Designing an antibody Fv against ribosomal protein uL29

The target was uL29, a small protein of the bacterial large ribosomal subunit. The site was mostly helical, with a hydrophobic patch bordered by charged side chains.

Target sequence: MKAAELRDMDLEGLSQTVRDLEEELFKLRLQNVTHQLESPIIIRKLRRDLARCRTILRERESNG

Starting Fv, heavy chain (HC) and light chain (LC): VH: QVQLQESGPGLVKPSETLSLTCAVSGYSISSLFYWGWIRQPPGKGLEWIGSIYLYGSTDYNPSLKSRVTISVDTSKNQFSLKLSSVTAADTAVYYCAGRELGHRQNYNWGQGTLVTVSS VL: QSVLTQPPSVSAAPGQKVTISCSGSSSNIGRYGFSWYQQLPGTAPKKLIYDSSNRASGIPDRFSGSKSGTSATLGITGLQTGDEADYYCGTEDINRRLVFGGGTKLEIK

The two are predicted to dock like this:
């Protein structure tokens, strides 16, 4: 997931992407706690992507 | 524009494995967040079969779970469905679908392909 | 029991208005938005509405969608004979699994 792709989204689309990633993170964390997740490194990748989305969302809101 | 196209045998014998491929064009398969399969038996409604996500998690309809495998081949820009041990009840039009990031319920659907399970 | 309930059929005259309801069975339904599809005989479902009220590309503004709590409504004005089809609502349940209503047949009389 690249910053340029995120910056091309409108504000609503970016907000919904943040919510989609938050829901996926919750699901993966639950699987990890119950030992159903084969590769926990994916949680770190998702958290990094989520942080990027949140940063760009904040930038778009402050430039308003 | 994302376009999806199902392909595979239209006739499958009972007890064999139904195998379908969805070719994605106009978009990299690694750019979409959600990939899935839906089916519709003749004259009946829509039934979700299962999904695979960008981060590799899978989820399958509990009524089909033991028989379903969904996989992705990013090098071919395709994803696939395998449904094992089919019966006449598995006769349906099969659709692939995908959803882009940031757009809730905004699924792009393929044309569908009829698969008949018959001797 | 269906997660999403639609009336089996509705009918109206050409030029008139109709609404098609989609009722969720639990308080968590609608959290992820609703979709609406039109299915003409022998064809794939065509996306009309996504995220409860957004028209898909190429869909005229006489098609509209709305959400109230756990329910969704599809509105169609200026009915044409080509609108005669099956209409399905869709959403995701709490586990992000796709669920669909049973479909509503629209007859133009």
């Amino acid at each position: 997931m690249k910053a340029a792709e995120l910056r091309d989204m409108d504000l609503e689309g970016l907000s919904q992407t943040v919510r989609d990633l938050e829901e996926e993170l919750f699901k993966l964390r639950l699987q990890n706690v119950t030992h159903q997740l084969e590769s926990p490194i994916i949680i770190r990748k998702l958290r990094r992507d989520l942080a990027r989305c949140r940063t760009i969302l904040r930038e778009r809101e402050s430039n308003g | 524009q994302v376009q999806l196209q199902e392909s595979g045998p239209g006739l499958v014998k009972p007890s064999e494995t139904l195998s379908l491929t969805c070719a994605v064009s106009g978009y990299s398969i690694s750019s979409l967040f959600y990939w899935g399969w839906i089916r519709q038996p003749p004259g009946k409604g829509l039934e979700w079969i299962g999904s695979i996500y960008l981060y590799g998690s899978t989820d399958y309809n509990p009524s089909l779970k033991s028989r379903v495998t969904i996989s992705v081949d990013t090098s071919k820009n395709q994803f696939s469905l395998k449904l094992s041990s089919v019966t006449a009840a598995d006769t349906a039009v099969y659709y692939c679908a995908g959803r882009e990031l940031g757009h809730r319920q905004n699924y792009n659907w393929g044309q569908g392909t009829l698969v008949t399970v018959s001797s | 029991q269906s997660v999403l309930t639609q009336p089996p059929s509705v009918s109206a005259a050409p030029g008139q208005k109709v609404t098609i309801s989609c009722s969720g069975s639990s308080s968590n339904i609608g959290r992820y938005g609703f979709s609406w599809y039109q299915q003409l005989p022998g064809t794939a479902p065509k996306k009309l509405i996504y995220d409860s009220s957004n028209r898909a590309s190429g869909i005229p503004d006489r098609f509209s969608g709305s959400k109230s709590g756990t329910s969704a409504t599809l509105g169609i004005t200026g009915l044409q004979t080509g609108d005669e089809a099956d209409y399905y609502c869709g959403t995701e349940d709490i586990n992000r699994r796709l669920v669909f209503g049973g479909g509503t047949k629209l007859e133009i009389k």

Numbering runs sequentially along each chain, and residues without an HC or LC label are the target's. All structures and binding changes were computed, and none was checked by experiment. Each trial was built on and compared with the best design so far, called the template.

Trial 1 combined HC Y55V and LC R96N. HC Y55, in CDR-H2, lay against L21, I42 and L46 and hydrogen-bonded to D49, while LC R96 grazed D20 and E23. Affinity was predicted to fall. No reliable pose emerged, though valine plausibly lacked the reach to span the patch.

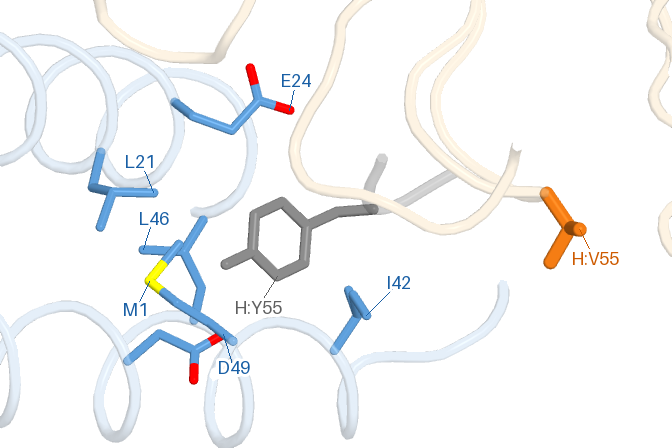
HC Y55V overlaid on the earlier pose near L21, I42, L46 and D49, with the old side chain gray, the new one orange and target residues blue. Dashes in these pictures mark polar contacts in a single prediction; the discussion ignores those that don't recur across predictions.

Trial 2 paired HC Y55F with LC Y32F, removing the hydroxyls from the tyrosine on that patch and from one resting on E23. The modelled complex was far weaker, and its pose uncertain. Both rings remained, suggesting that at least one hydroxyl mattered.

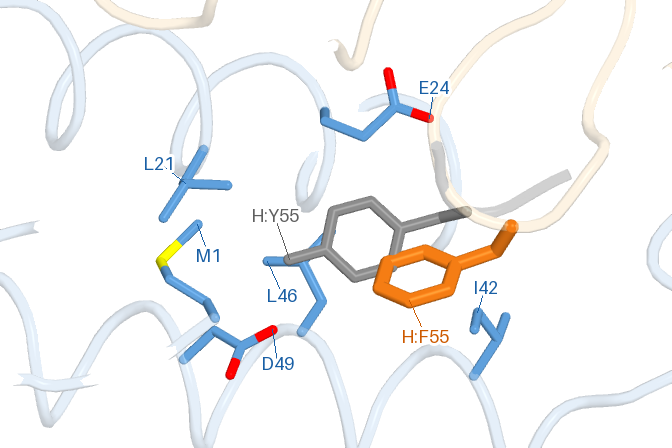
HC Y55F overlaid on the earlier pose near L21, I42, L46 and D49.

Trial 3 made HC Y34S and HC S57T. The tyrosine had no stable target contact, and the serine hydrogen-bonded to E24. Predicted affinity improved greatly, making this the template. HC S34 stayed out of contact, but HC T57 bonded to E24 through side chain and backbone and packed against E24, K27 and L28. HC Y55 also gained a backbone bond to E24. Threonine's extra methyl may have settled the loop while preserving the hydroxyl, although HC Y34S could have helped indirectly.

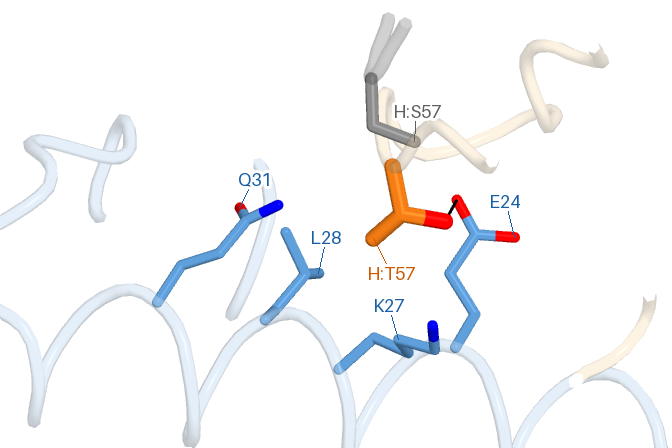
HC S57T with E24, K27, L28 and Q31.

Trial 4 introduced HC Y55M and LC Y32W, replacing tyrosines that hydrogen-bonded to D49 and E23, respectively. The variant showed much poorer predicted binding. Methionine touched only I42 and L46, tryptophan lay against E23 without bonding, and CDR-H2 lost backbone bonds to E24. Hydrophobic bulk was apparently not enough.

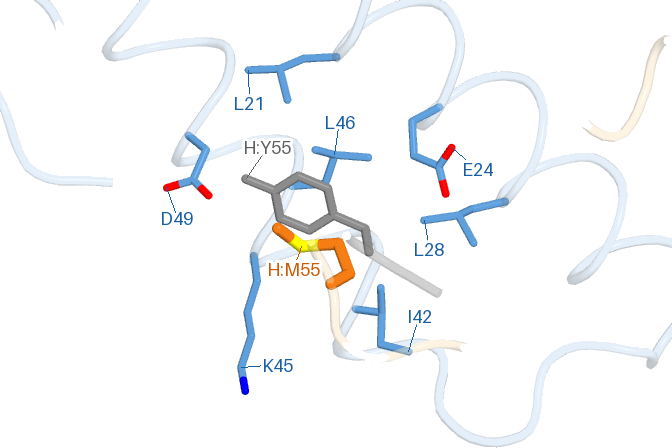
HC Y55M with L21, E24, I42, L46 and D49.

Trial 5 tested HC G56A and HC G102N. The first glycine's backbone bonded to E24, and the second, in CDR-H3, skimmed the helix from E12 to D20. The pair looked very harmful to computed binding. Alanine lost contact, asparagine only brushed M9, and neighboring backbone bonds to E24 vanished. Either site may have needed glycine's small size or flexibility.

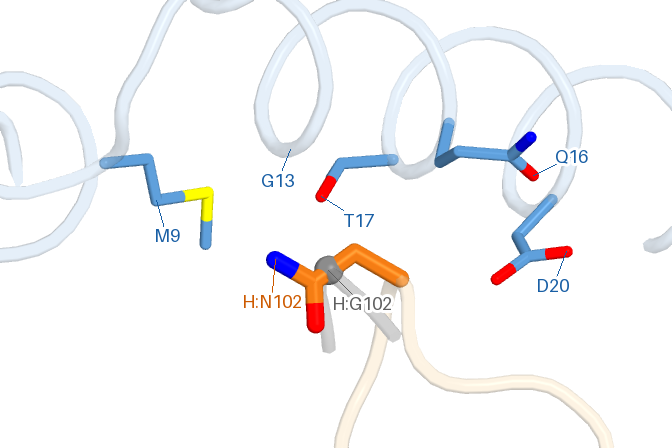
HC G102N with M9, G13, Q16, T17 and D20.

Trial 6 brought together HC F33I and HC Y55H, changing the rings that lay against D20 and the hydrophobic patch. Affinity was expected to drop steeply. Isoleucine only grazed L21. Histidine still bonded to D49 and packed against I42, K45 and L46, but lost L21 and E24, so the D49 bond alone seemed insufficient.

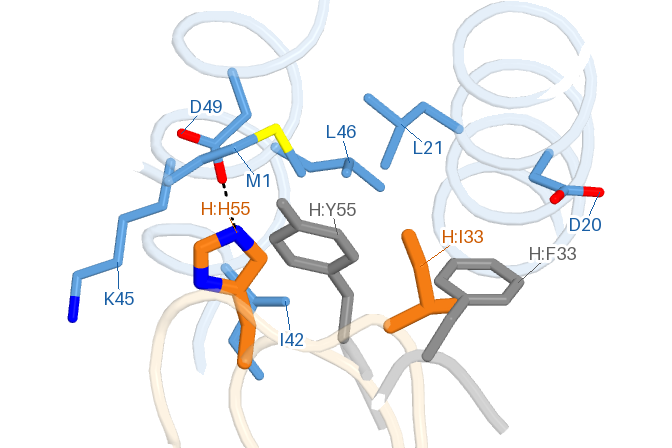
HC Y55H and HC F33I with D20, L21, I42, K45, L46 and D49.

Trial 7 carried HC D59S and HC Q105Y. The aspartate formed a salt bridge with K27, while the glutamine had no lasting contact. The complex was predicted to bind less tightly. Serine hardly reached K27, and tyrosine found no partner. The lost bridge may have contributed, but the backbone bonds from HC 55–57 to E24 disappeared too.

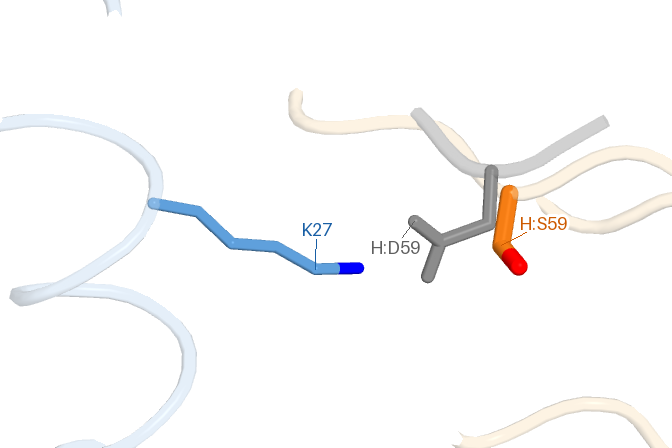
HC D59S with K27.

Trial 8 made HC H103Q and HC R104K in CDR-H3. The histidine had no steady partner, and the arginine formed salt bridges with D20 and E23. Predicted affinity improved, and both mutations were kept. Glutamine brushed Q16 and D20, while lysine bridged to E12 and lay against Q16. LC R96 now paired with E23 and the HC L54 backbone bonded to E24, though HC D59 lost K27. The positive charges may have been better spread over the acidic surface.

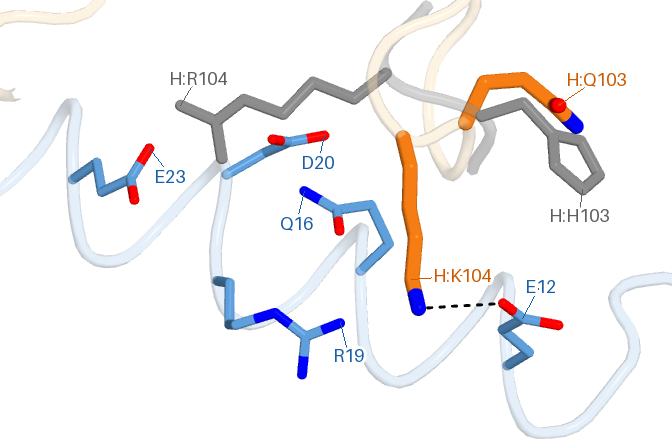
HC R104K and HC H103Q with E12, Q16, R19, D20 and E23.

Trial 9 combined HC T57N and HC L101I. Threonine held E24 and touched L28, and leucine rested on M1, M9 and T17. The variant showed poorer modelled binding. Isoleucine traded M9 for L21, while asparagine left E24 for I42. HC L54 and HC Y55 also released E24, a plausible source of the loss.

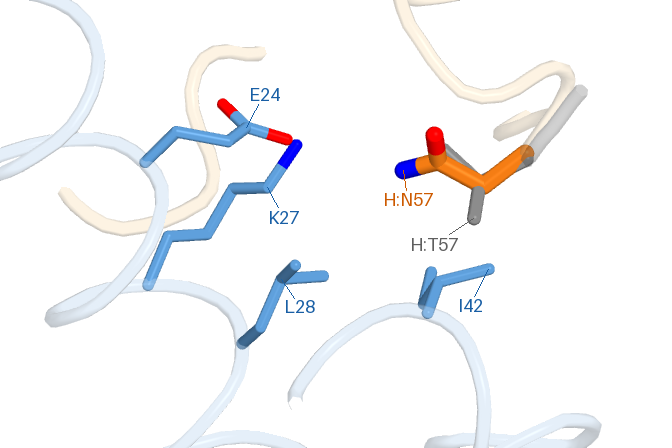
HC T57N with E24, K27, L28 and I42, the old binder overlaid on the new pose.

Trial 10 changed that same leucine, with HC L101M, and the glycine whose backbone bonded to T17, with HC G102L. These seemed to hurt predicted binding badly. Methionine lay against E5 and M9, and the new leucine against T17 and D20. The T17 bond went, as did CDR-H2 bonds to E24, suggesting that added bulk displaced the binder.

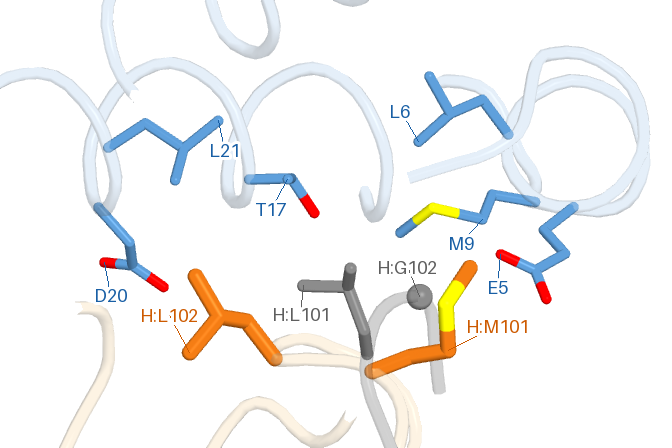
HC G102L and HC L101M with E5, M9, T17 and D20, the old binder overlaid on the new pose.

Trial 11 paired HC L101H, again at the M1, M9 and T17 contact, with HC K104E, reversing the charge that bridged to E12. Affinity was predicted to fall. Histidine kept the packing and added a hydrogen bond to T17. Glutamate bridged to R19 but gave up E12 and sat near D20, where repulsion may have offset the gains.

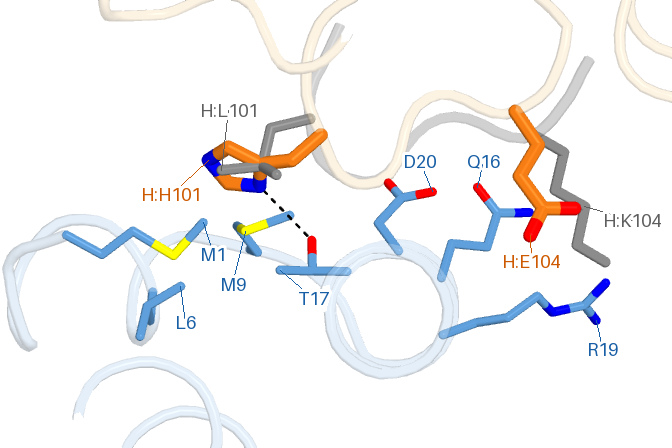
HC L101H and HC K104E with M1, M9, Q16, T17, R19 and D20.

Trial 12 introduced HC W35K and HC D59N, at positions with no stable target contact in this template. The modelled complex bound more tightly and became the template. Lysine stayed out of contact, asparagine grazed K27, and the HC T58 backbone gained a bond to K27. That bond may have helped, but the contacts did not reveal which mutation was responsible.

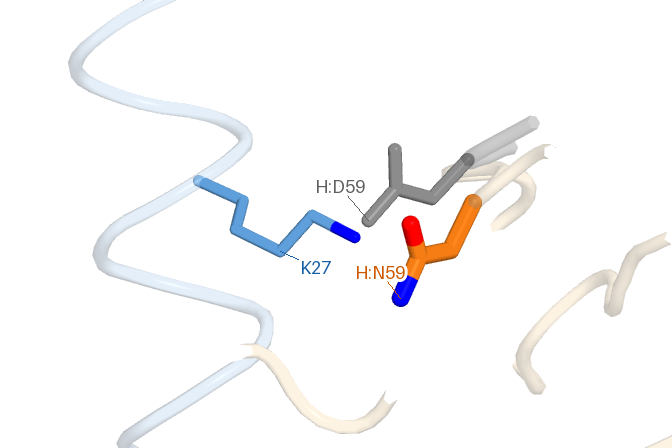
HC D59N with K27.

Trial 13 tested HC L54V and HC G102V, where the backbones bonded to E24 and T17, respectively. Predicted affinity was severely compromised. HC V54 only brushed I42, HC V102 moved to M9, and both bonds were lost, along with those from HC 55–57 to E24. Branching close to the backbone may have disturbed either loop.

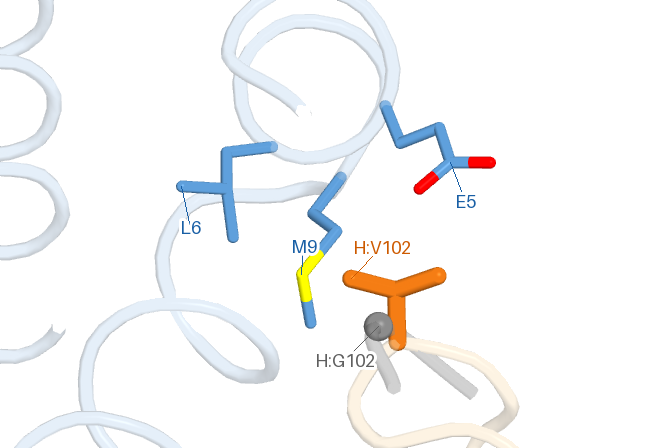
HC G102V with E5, L6 and M9, the old binder overlaid on the new pose.

Trial 14 combined HC Y55V and HC G102D, altering the tyrosine on the patch and the glycine against T17. The variant showed far poorer computed binding. With no dependable pose, one could only infer that valine underfilled the patch or that aspartate fitted poorly beside an acidic helix.

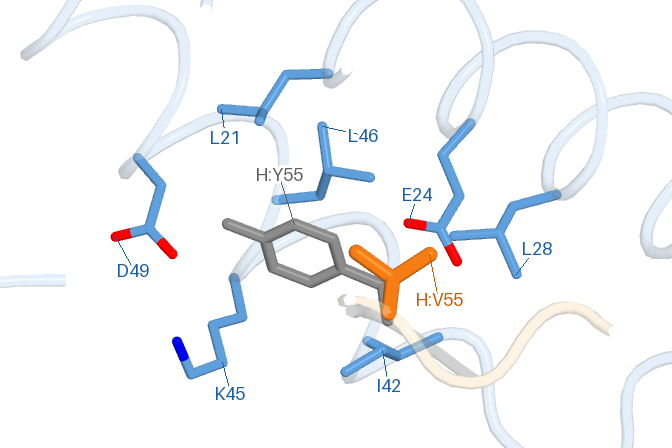
HC Y55V overlaid on the earlier pose near L21, E24, I42, L46 and D49.

Trial 15 made HC S31G and HC F33I in CDR-H1. Serine hydrogen-bonded to E5, and phenylalanine lay against D20 and E24. The pair looked about neutral for predicted binding, and the template stayed. Glycine lost E5, isoleucine kept D20, HC Y53 picked up E24, and LC R96 bridged to D20. This tolerance hinted that HC Y55H had been the costlier mutation in trial 6, albeit on another template.

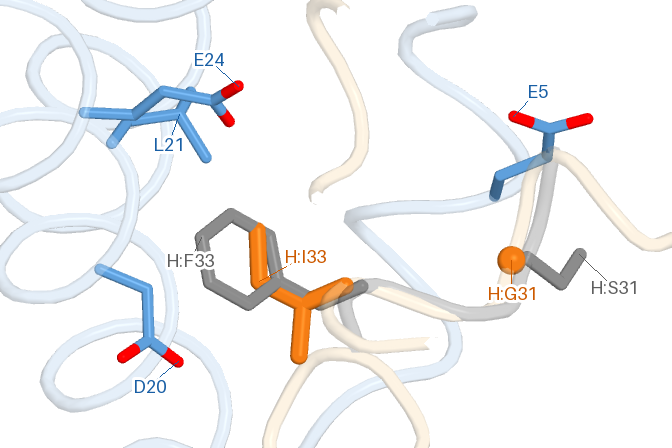
HC F33I and HC S31G with E5, D20, L21 and E24.

Trial 16 carried HC S31T and HC Y55H, replacing the partners of E5 and D49. Affinity was expected to fall sharply, and the binder could not be placed reliably. Since HC S31 had just appeared dispensable, the histidine was the likelier cause.

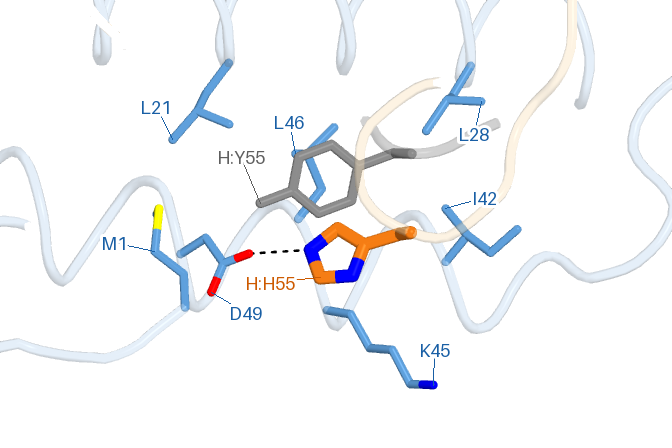
HC Y55H with L21, I42, K45, L46 and D49.

Trial 17 paired HC Y55R and HC T57H, changing residues that both held E24 and also touched the patch and L28, respectively. The complex was predicted to bind far less tightly, with no trustworthy pose. Arginine's charge may have suited the patch poorly, or histidine may have crowded E24.

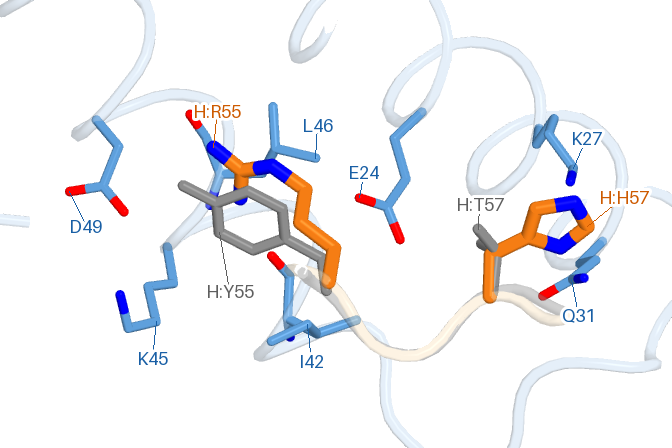
HC Y55R and HC T57H overlaid on the earlier pose near E24, K27, I42, L46 and D49.

The best design came from trial 12 and carried HC Y34S, W35K, S57T, D59N, H103Q and R104K, with the LC unchanged. Its interface was confidently modelled, and its predicted binding was far better than at the start.

Final sequence: VH: QVQLQESGPGLVKPSETLSLTCAVSGYSISSLFSKGWIRQPPGKGLEWIGSIYLYGTTNYNPSLKSRVTISVDTSKNQFSLKLSSVTAADTAVYYCAGRELGQKQNYNWGQGTLVTVSS VL: QSVLTQPPSVSAAPGQKVTISCSGSSSNIGRYGFSWYQQLPGTAPKKLIYDSSNRASGIPDRFSGSKSGTSATLGITGLQTGDEADYYCGTEDINRRLVFGGGTKLEIK

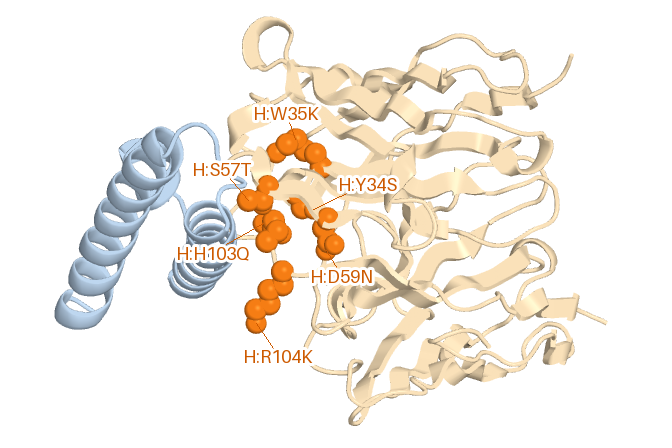
The final complex, with the target pale blue, the binder pale orange and side chains that differ from the start as orange spheres.

Mutations always came in pairs, so single-position preferences remain inferences. The predictions favor tyrosine at HC 55, with its ring across L21, I42 and L46 and its hydroxyl at D49. They favor a CDR-H2 whose backbone grips E24 and K27, with a small hydroxyl-bearing threonine at HC 57. In CDR-H3 they favor hydrophobic leucine at HC 101 near M1 and glycine at HC 102 against T17. Positive side chains suit the acidic surface, with HC R99 at D20, HC K104 at E12 and LC R96 at E23, which also takes a hydrogen bond from LC Y32. HC 31 and HC 33 appear more forgiving. The predictions argue against replacing HC Y55, adding any side chain at HC 102, putting an acid at HC 104, or loosening the hold on E24.